Interviewer: The surface this nanobody covers on ribonuclease BN, from Pseudomonadota, is an alanine-rich helix and the histidine-bearing loops beside it.

The target is: MNVRVLGCSGAISSASDAAHDPGGTTALLVDEDILIDAGTGVAVLTDDELALVDHVFLTHSHLDHIAYLPLMIDAVGDARDTPVTVHASRATLDILQAHIFNNLIWPDFTRIPSPDAPGVRFEALETGEHVTLNGRTVTGLPARHTVPSMGFAITSDTACLAFSGDTTSNPEFWATVCALPGLRHVIVETAYPDAQIALAHAAHHYCPSLVADDLRGVQMKAELLISHLKPPHGAQILDELRAALPGVSLRALRAGEVLIL

The starting binder is: QLQLVESGGGLVQPGGSLRLSCAASGFTFSDYAMAWVRQPHGKGLEYIATINEDSTDIWYSDSVKGRFTISRDNAKNTLYLQMNSLKPEDTAMYYCARLDVGEGPYGKEYKGQGTQVTVSS

How do they meet?

Designer: Numbering each chain sequentially, without an antibody scheme, the binder's framework and its CDR2 and CDR3 loops gather around the target helix from Ile197 to Ala203. All structures and outcomes here are computed, not measured.

Interviewer: What do Val101Met and Gly104Leu do in CDR3?

Designer: Predicted binding is greatly reduced. Val101 rests against target Ala202 and Ala203, and Gly104's backbone hydrogen-bonds to target Lys230, whereas the mutant has no reliable placement. Crowding is plausible, but neither mutation can be singled out.

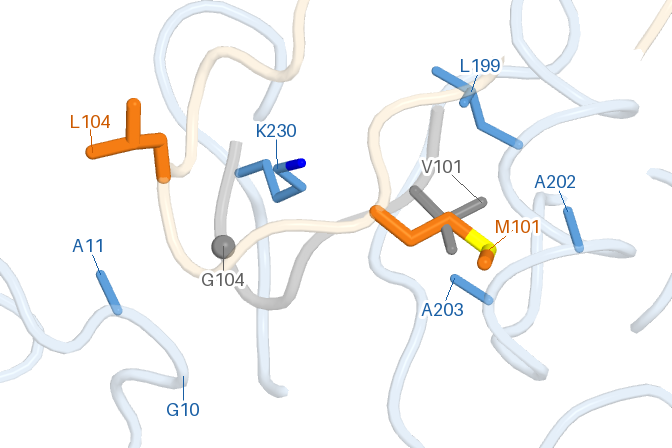
Val101Met and Gly104Leu near target Ala202, Ala203 and Lys230, with old side chains gray, new ones orange and target residues blue. Throughout, dashed lines are the polar contacts of just the one model drawn; the discussion ignores those that don't recur across predictions.

Interviewer: And Glu109Gly, later in that loop?

Designer: Predicted affinity falls. Glutamate lies against target Leu199, and with glycine the binder's position becomes uncertain. Removing the side chain may cost packing and loosen the loop.

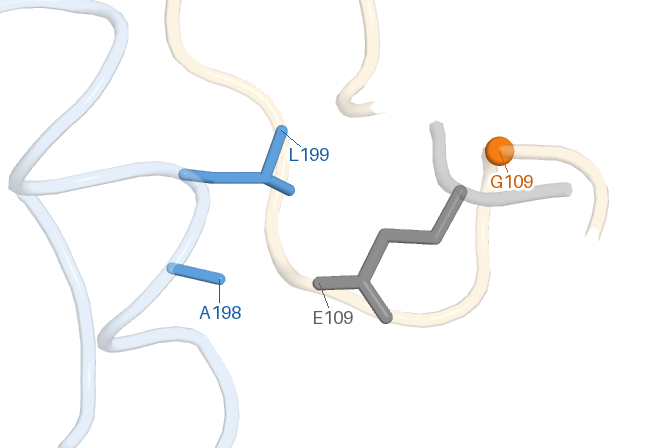
Glu109Gly overlaid on the earlier pose, near target Ala198 and Leu199.

Interviewer: What about Thr50His, at the start of CDR2?

Designer: Computed binding goes down. Threonine sits against target Ala198, where a histidine ring may not fit, though the mutant's geometry is too uncertain to tell.

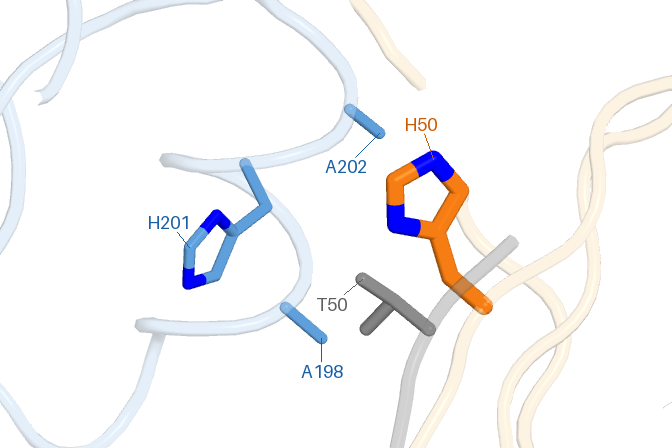
Thr50His beside target Ala198, His201 and Ala202.

Interviewer: Tyr106Leu together with Glu109Gln?

Designer: The pair is predicted to weaken binding. Tyr106 has no stable partner, Glu109 meets target Leu199, and the mutant finds no convincing arrangement. Losing either the ring or the charge could matter.

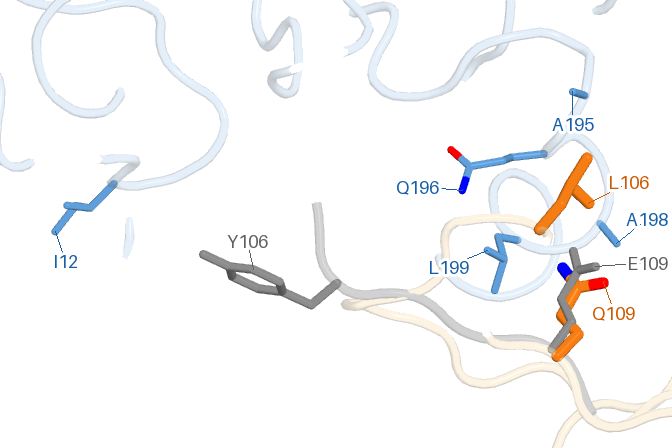
Tyr106Leu and Glu109Gln overlaid on the earlier pose, near target Gln196 and Leu199.

Interviewer: How about Gly104Arg with Glu109Tyr?

Designer: Predicted affinity falls sharply. The original residues engage target Lys230 and Leu199 respectively, but their replacements cannot be placed reliably. Both bulky substitutions at 104 accompany large losses, hinting at limited room, though neither is isolated.

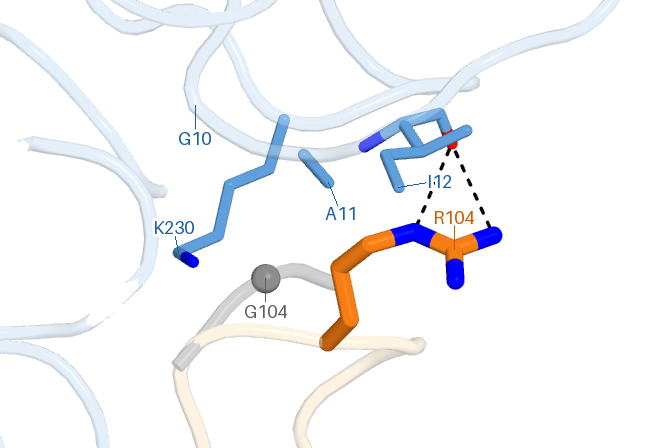
Gly104Arg near target Ala11, Ile12 and Lys230.

Interviewer: And Thr50Ile with Gly102Gln?

Designer: Predicted binding is reduced. Thr50 touches target Ala198 and Gly102's backbone bonds to target Tyr192, while the mutant yields no dependable complex. Either larger side chain might obstruct a close approach.

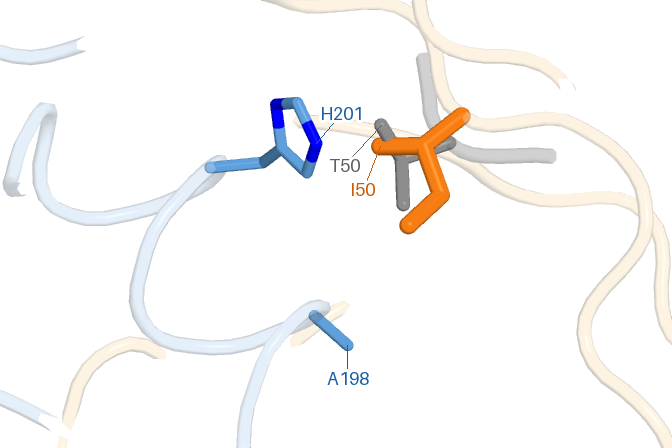
Thr50Ile beside target Ala198 and His201.

Interviewer: What happens with Ser55Pro in CDR2 and Tyr106Asp in CDR3?

Designer: Predicted binding is improved, making this the running best. Position 55 has no lasting target contact before or after, while Asp106 newly grazes target Gln196, Pro232 and His233. Binder Asn52 gains packing and a hydrogen bond with target Ala202, although Asp57's salt bridge to target Arg144 and Glu109's packing disappear. Proline may stiffen its loop and aspartate may suit its polar neighbors, but the credit cannot be divided.

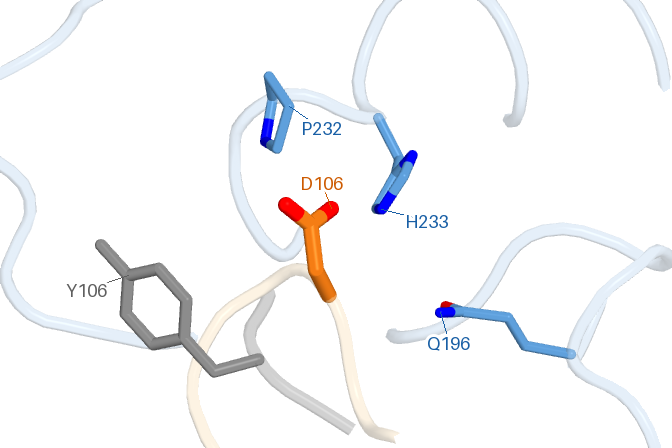
Tyr106Asp near target Gln196, Pro232 and His233, with the old binder overlaid on the new pose.

Interviewer: On that background, what does Pro105Ser do?

Designer: Computed binding goes up, and serine joins the running best. Proline leans on target Pro231, whereas serine has no consistent partner in this comparison. The contacts don't explain the gain; perhaps a freer backbone lets CDR3 settle.

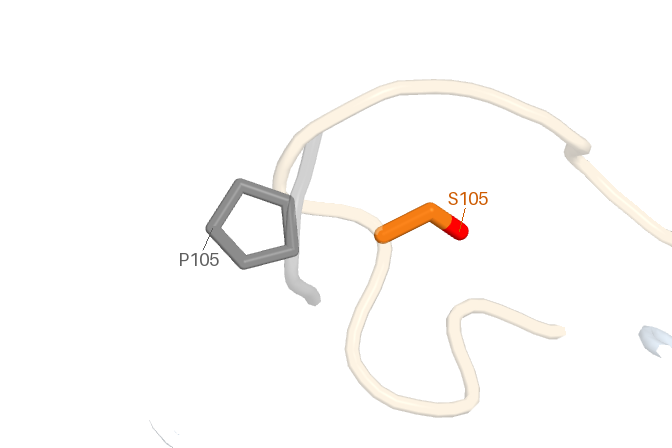
Pro105Ser, with the old binder overlaid on the new pose.

Interviewer: And Val101Ile?

Designer: It is predicted to weaken binding. Isoleucine covers target Ala202 and Ala203 as valine does, but the running best's hydrogen bond from Asp106 to target His233 is lost. The extra carbon may nudge the loop.

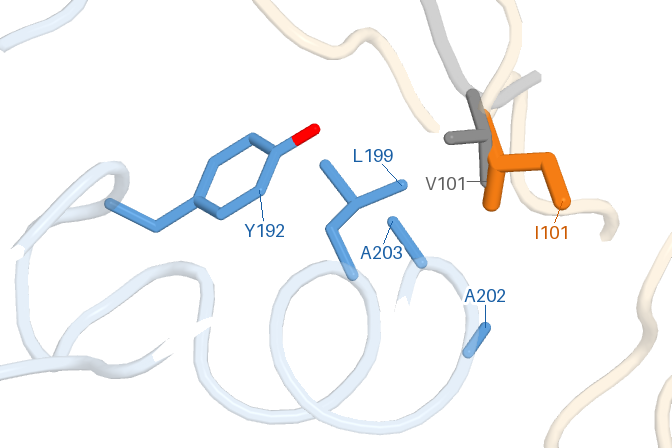
Val101Ile among target Tyr192, Leu199, Ala202 and Ala203.

Interviewer: What about Asp100Phe with Glu103Leu?

Designer: Computed binding goes down steeply. Position 100 still skims target Leu199, position 103 loses its faint contact with target Lys230, and binder Leu99 leaves target Ala198. Trading two acids for hydrophobic residues may reshape CDR3.

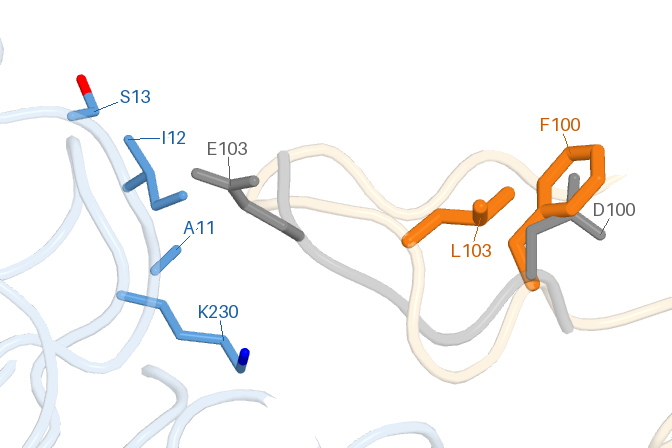
Glu103Leu and Asp100Phe, with target Ile12, Ser13 and Lys230.

Interviewer: Leu99His, at the base of CDR3?

Designer: Predicted binding is much reduced. Leucine covers target Ala198 and Leu199, while histidine meets Ala198 and Ala202. Binder Asn52 shifts from target Ala202 to His201, and binder Trp59 loses its hydrogen bond to that histidine. A polar ring probably suits this nonpolar patch poorly.

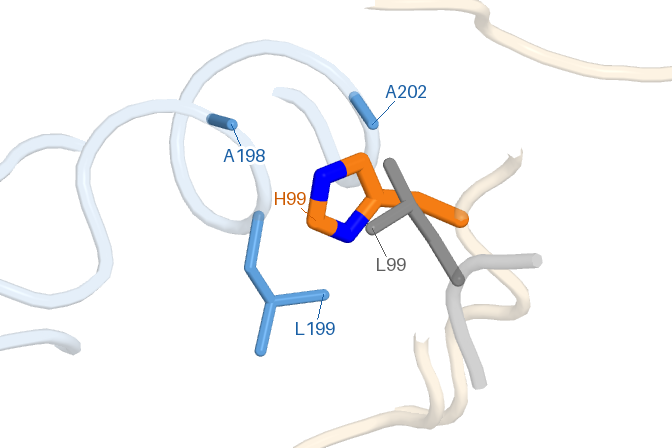
Leu99His against target Ala198, Leu199 and Ala202.

Interviewer: How does Asn52Gly fare in CDR2?

Designer: Predicted affinity falls. Asparagine nestles against target Ala202 and hydrogen-bonds to its backbone, and glycine does neither. New packing by binder Asp57 and Leu99 apparently cannot compensate.

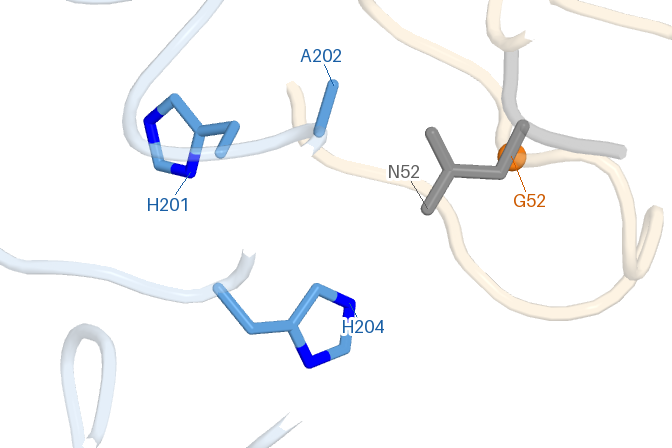
Asn52Gly near target His201, Ala202 and His204.

Interviewer: And Asn52Ala?

Designer: Here predicted affinity falls a long way, with the same contacts lost. Both mutants point to a need for the amide, though the contacts don't explain why alanine costs more.

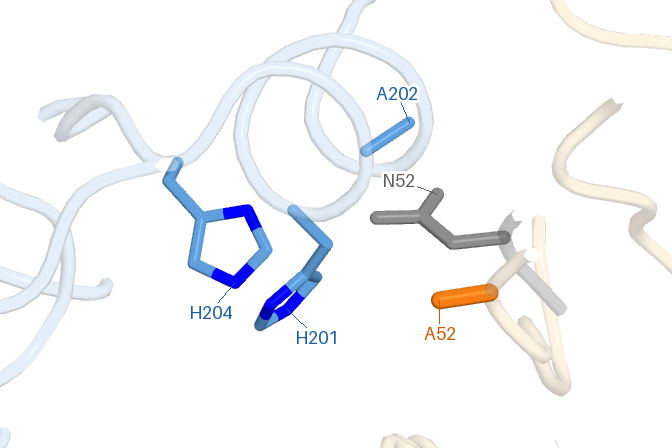
Asn52Ala near target His201, Ala202 and His204.

Interviewer: What does Asp100Trp do?

Designer: Computed binding goes down. Like aspartate, tryptophan only brushes target Leu199, and target Ala198 exchanges binder Leu99 for Trp59. The large ring seems to disturb its neighbor while adding little itself.

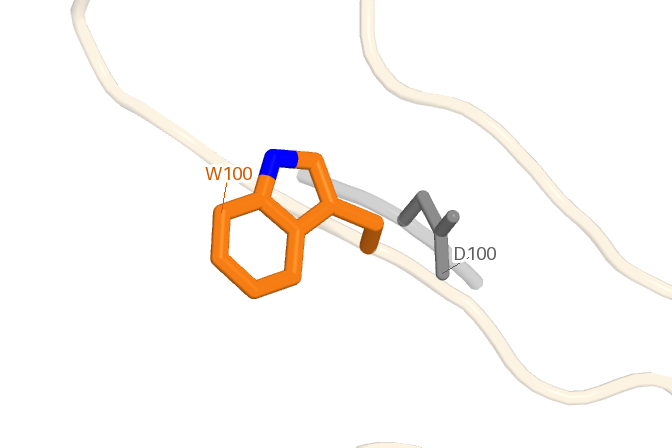
A close-up of the binder's Asp100Trp mutation.

Interviewer: Gly107His, further along CDR3?

Designer: Predicted binding is reduced. Glycine lightly touches target Gln196 and Leu199, while histidine presses against Leu199. That added contact may come at the expense of a backbone shape that glycine allows.

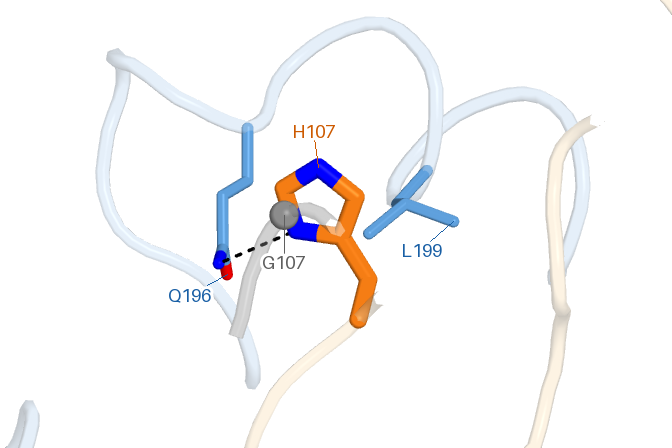
Gly107His beside target Gln196 and Leu199.

Interviewer: What about Trp59Lys, on the strand leaving CDR2?

Designer: Predicted affinity rises greatly, and this becomes the running best. Tryptophan touches target Ile197 and His201 and hydrogen-bonds to the latter, while lysine keeps only the His201 packing. Binder Tyr47 now reaches His201 too, and Thr50 moves from target Ala198 to His201 and Ala202. A slimmer, flexible side chain may let the helix seat better.

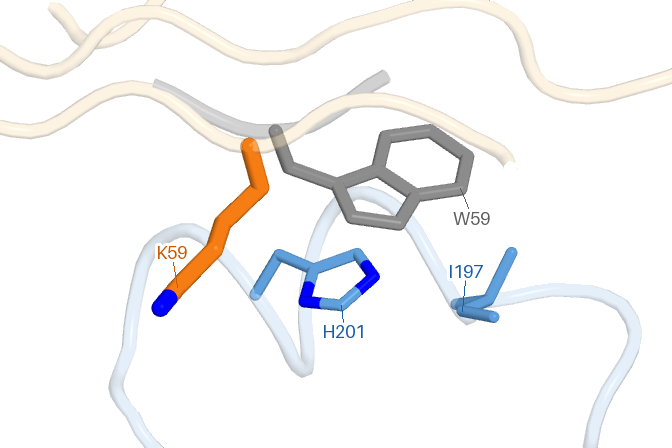
Trp59Lys beside target Ile197 and His201.

Interviewer: And Lys108Thr in CDR3?

Designer: It is predicted to weaken binding severely. Both residues scarcely reach target Leu199, but the running best's backbone hydrogen bonds from Gly104 to target Ile12 and from Ser105 to target Lys230 vanish. Lysine may support the loop's shape indirectly.

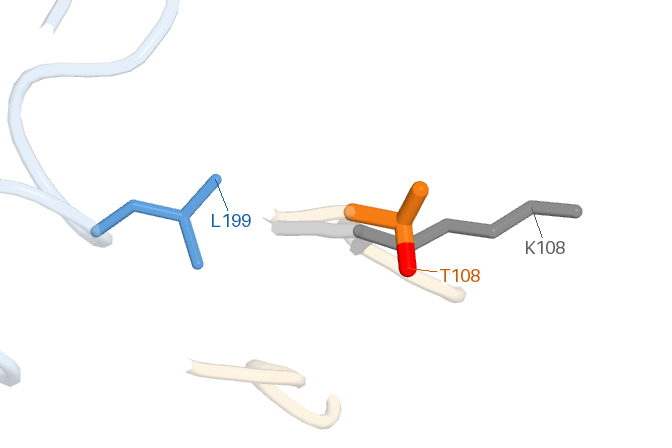
Lys108Thr near target Leu199.

Interviewer: Which design comes out best overall?

Designer: The one carrying Ser55Pro, Trp59Lys, Pro105Ser and Tyr106Asp. Its predicted binding is greatly improved over the start, and its interface is modelled with confidence.

Its sequence is: QLQLVESGGGLVQPGGSLRLSCAASGFTFSDYAMAWVRQPHGKGLEYIATINEDPTDIKYSDSVKGRFTISRDNAKNTLYLQMNSLKPEDTAMYYCARLDVGEGSDGKEYKGQGTQVTVSS

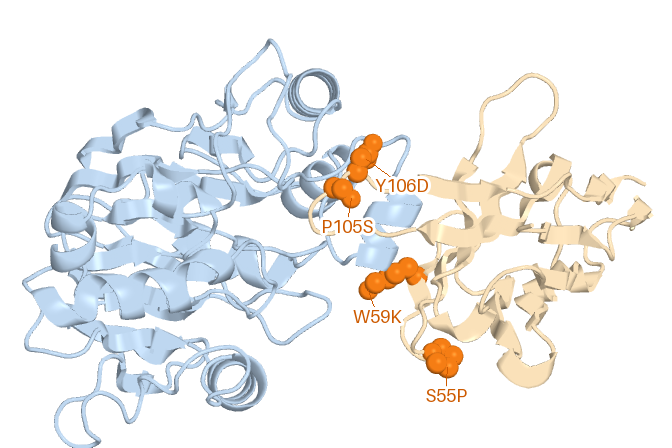
The final complex, with the target pale blue, the binder pale orange and the mutated side chains as orange spheres.

Interviewer: So what does this target want from a binder?

Designer: The predictions favor a close fit around the target helix. That means binder Tyr47 against it, aliphatic Leu99 and Val101 on its nonpolar face, a small Thr50, an Asn52 amide for the backbone of target Ala202, and lysine over tryptophan at 59.

Beyond that helix, they favor hydrogen bonding. Binder Asp57 pairs with target His204, Glu103 with target His205, and Asp106, introduced alongside Pro55, with target Gln196 and His233. The binder's small Gly102, Gly104 and Ser105 offer their backbones to target Tyr192, Ile12 and Lys230.

They disfavor added bulk at binder positions 50, 100, 101 and 107, a polar ring at 99, and trimming Asn52, Lys108 or Glu109. Even residues that hardly meet the target may hold CDR3 in the shape it needs.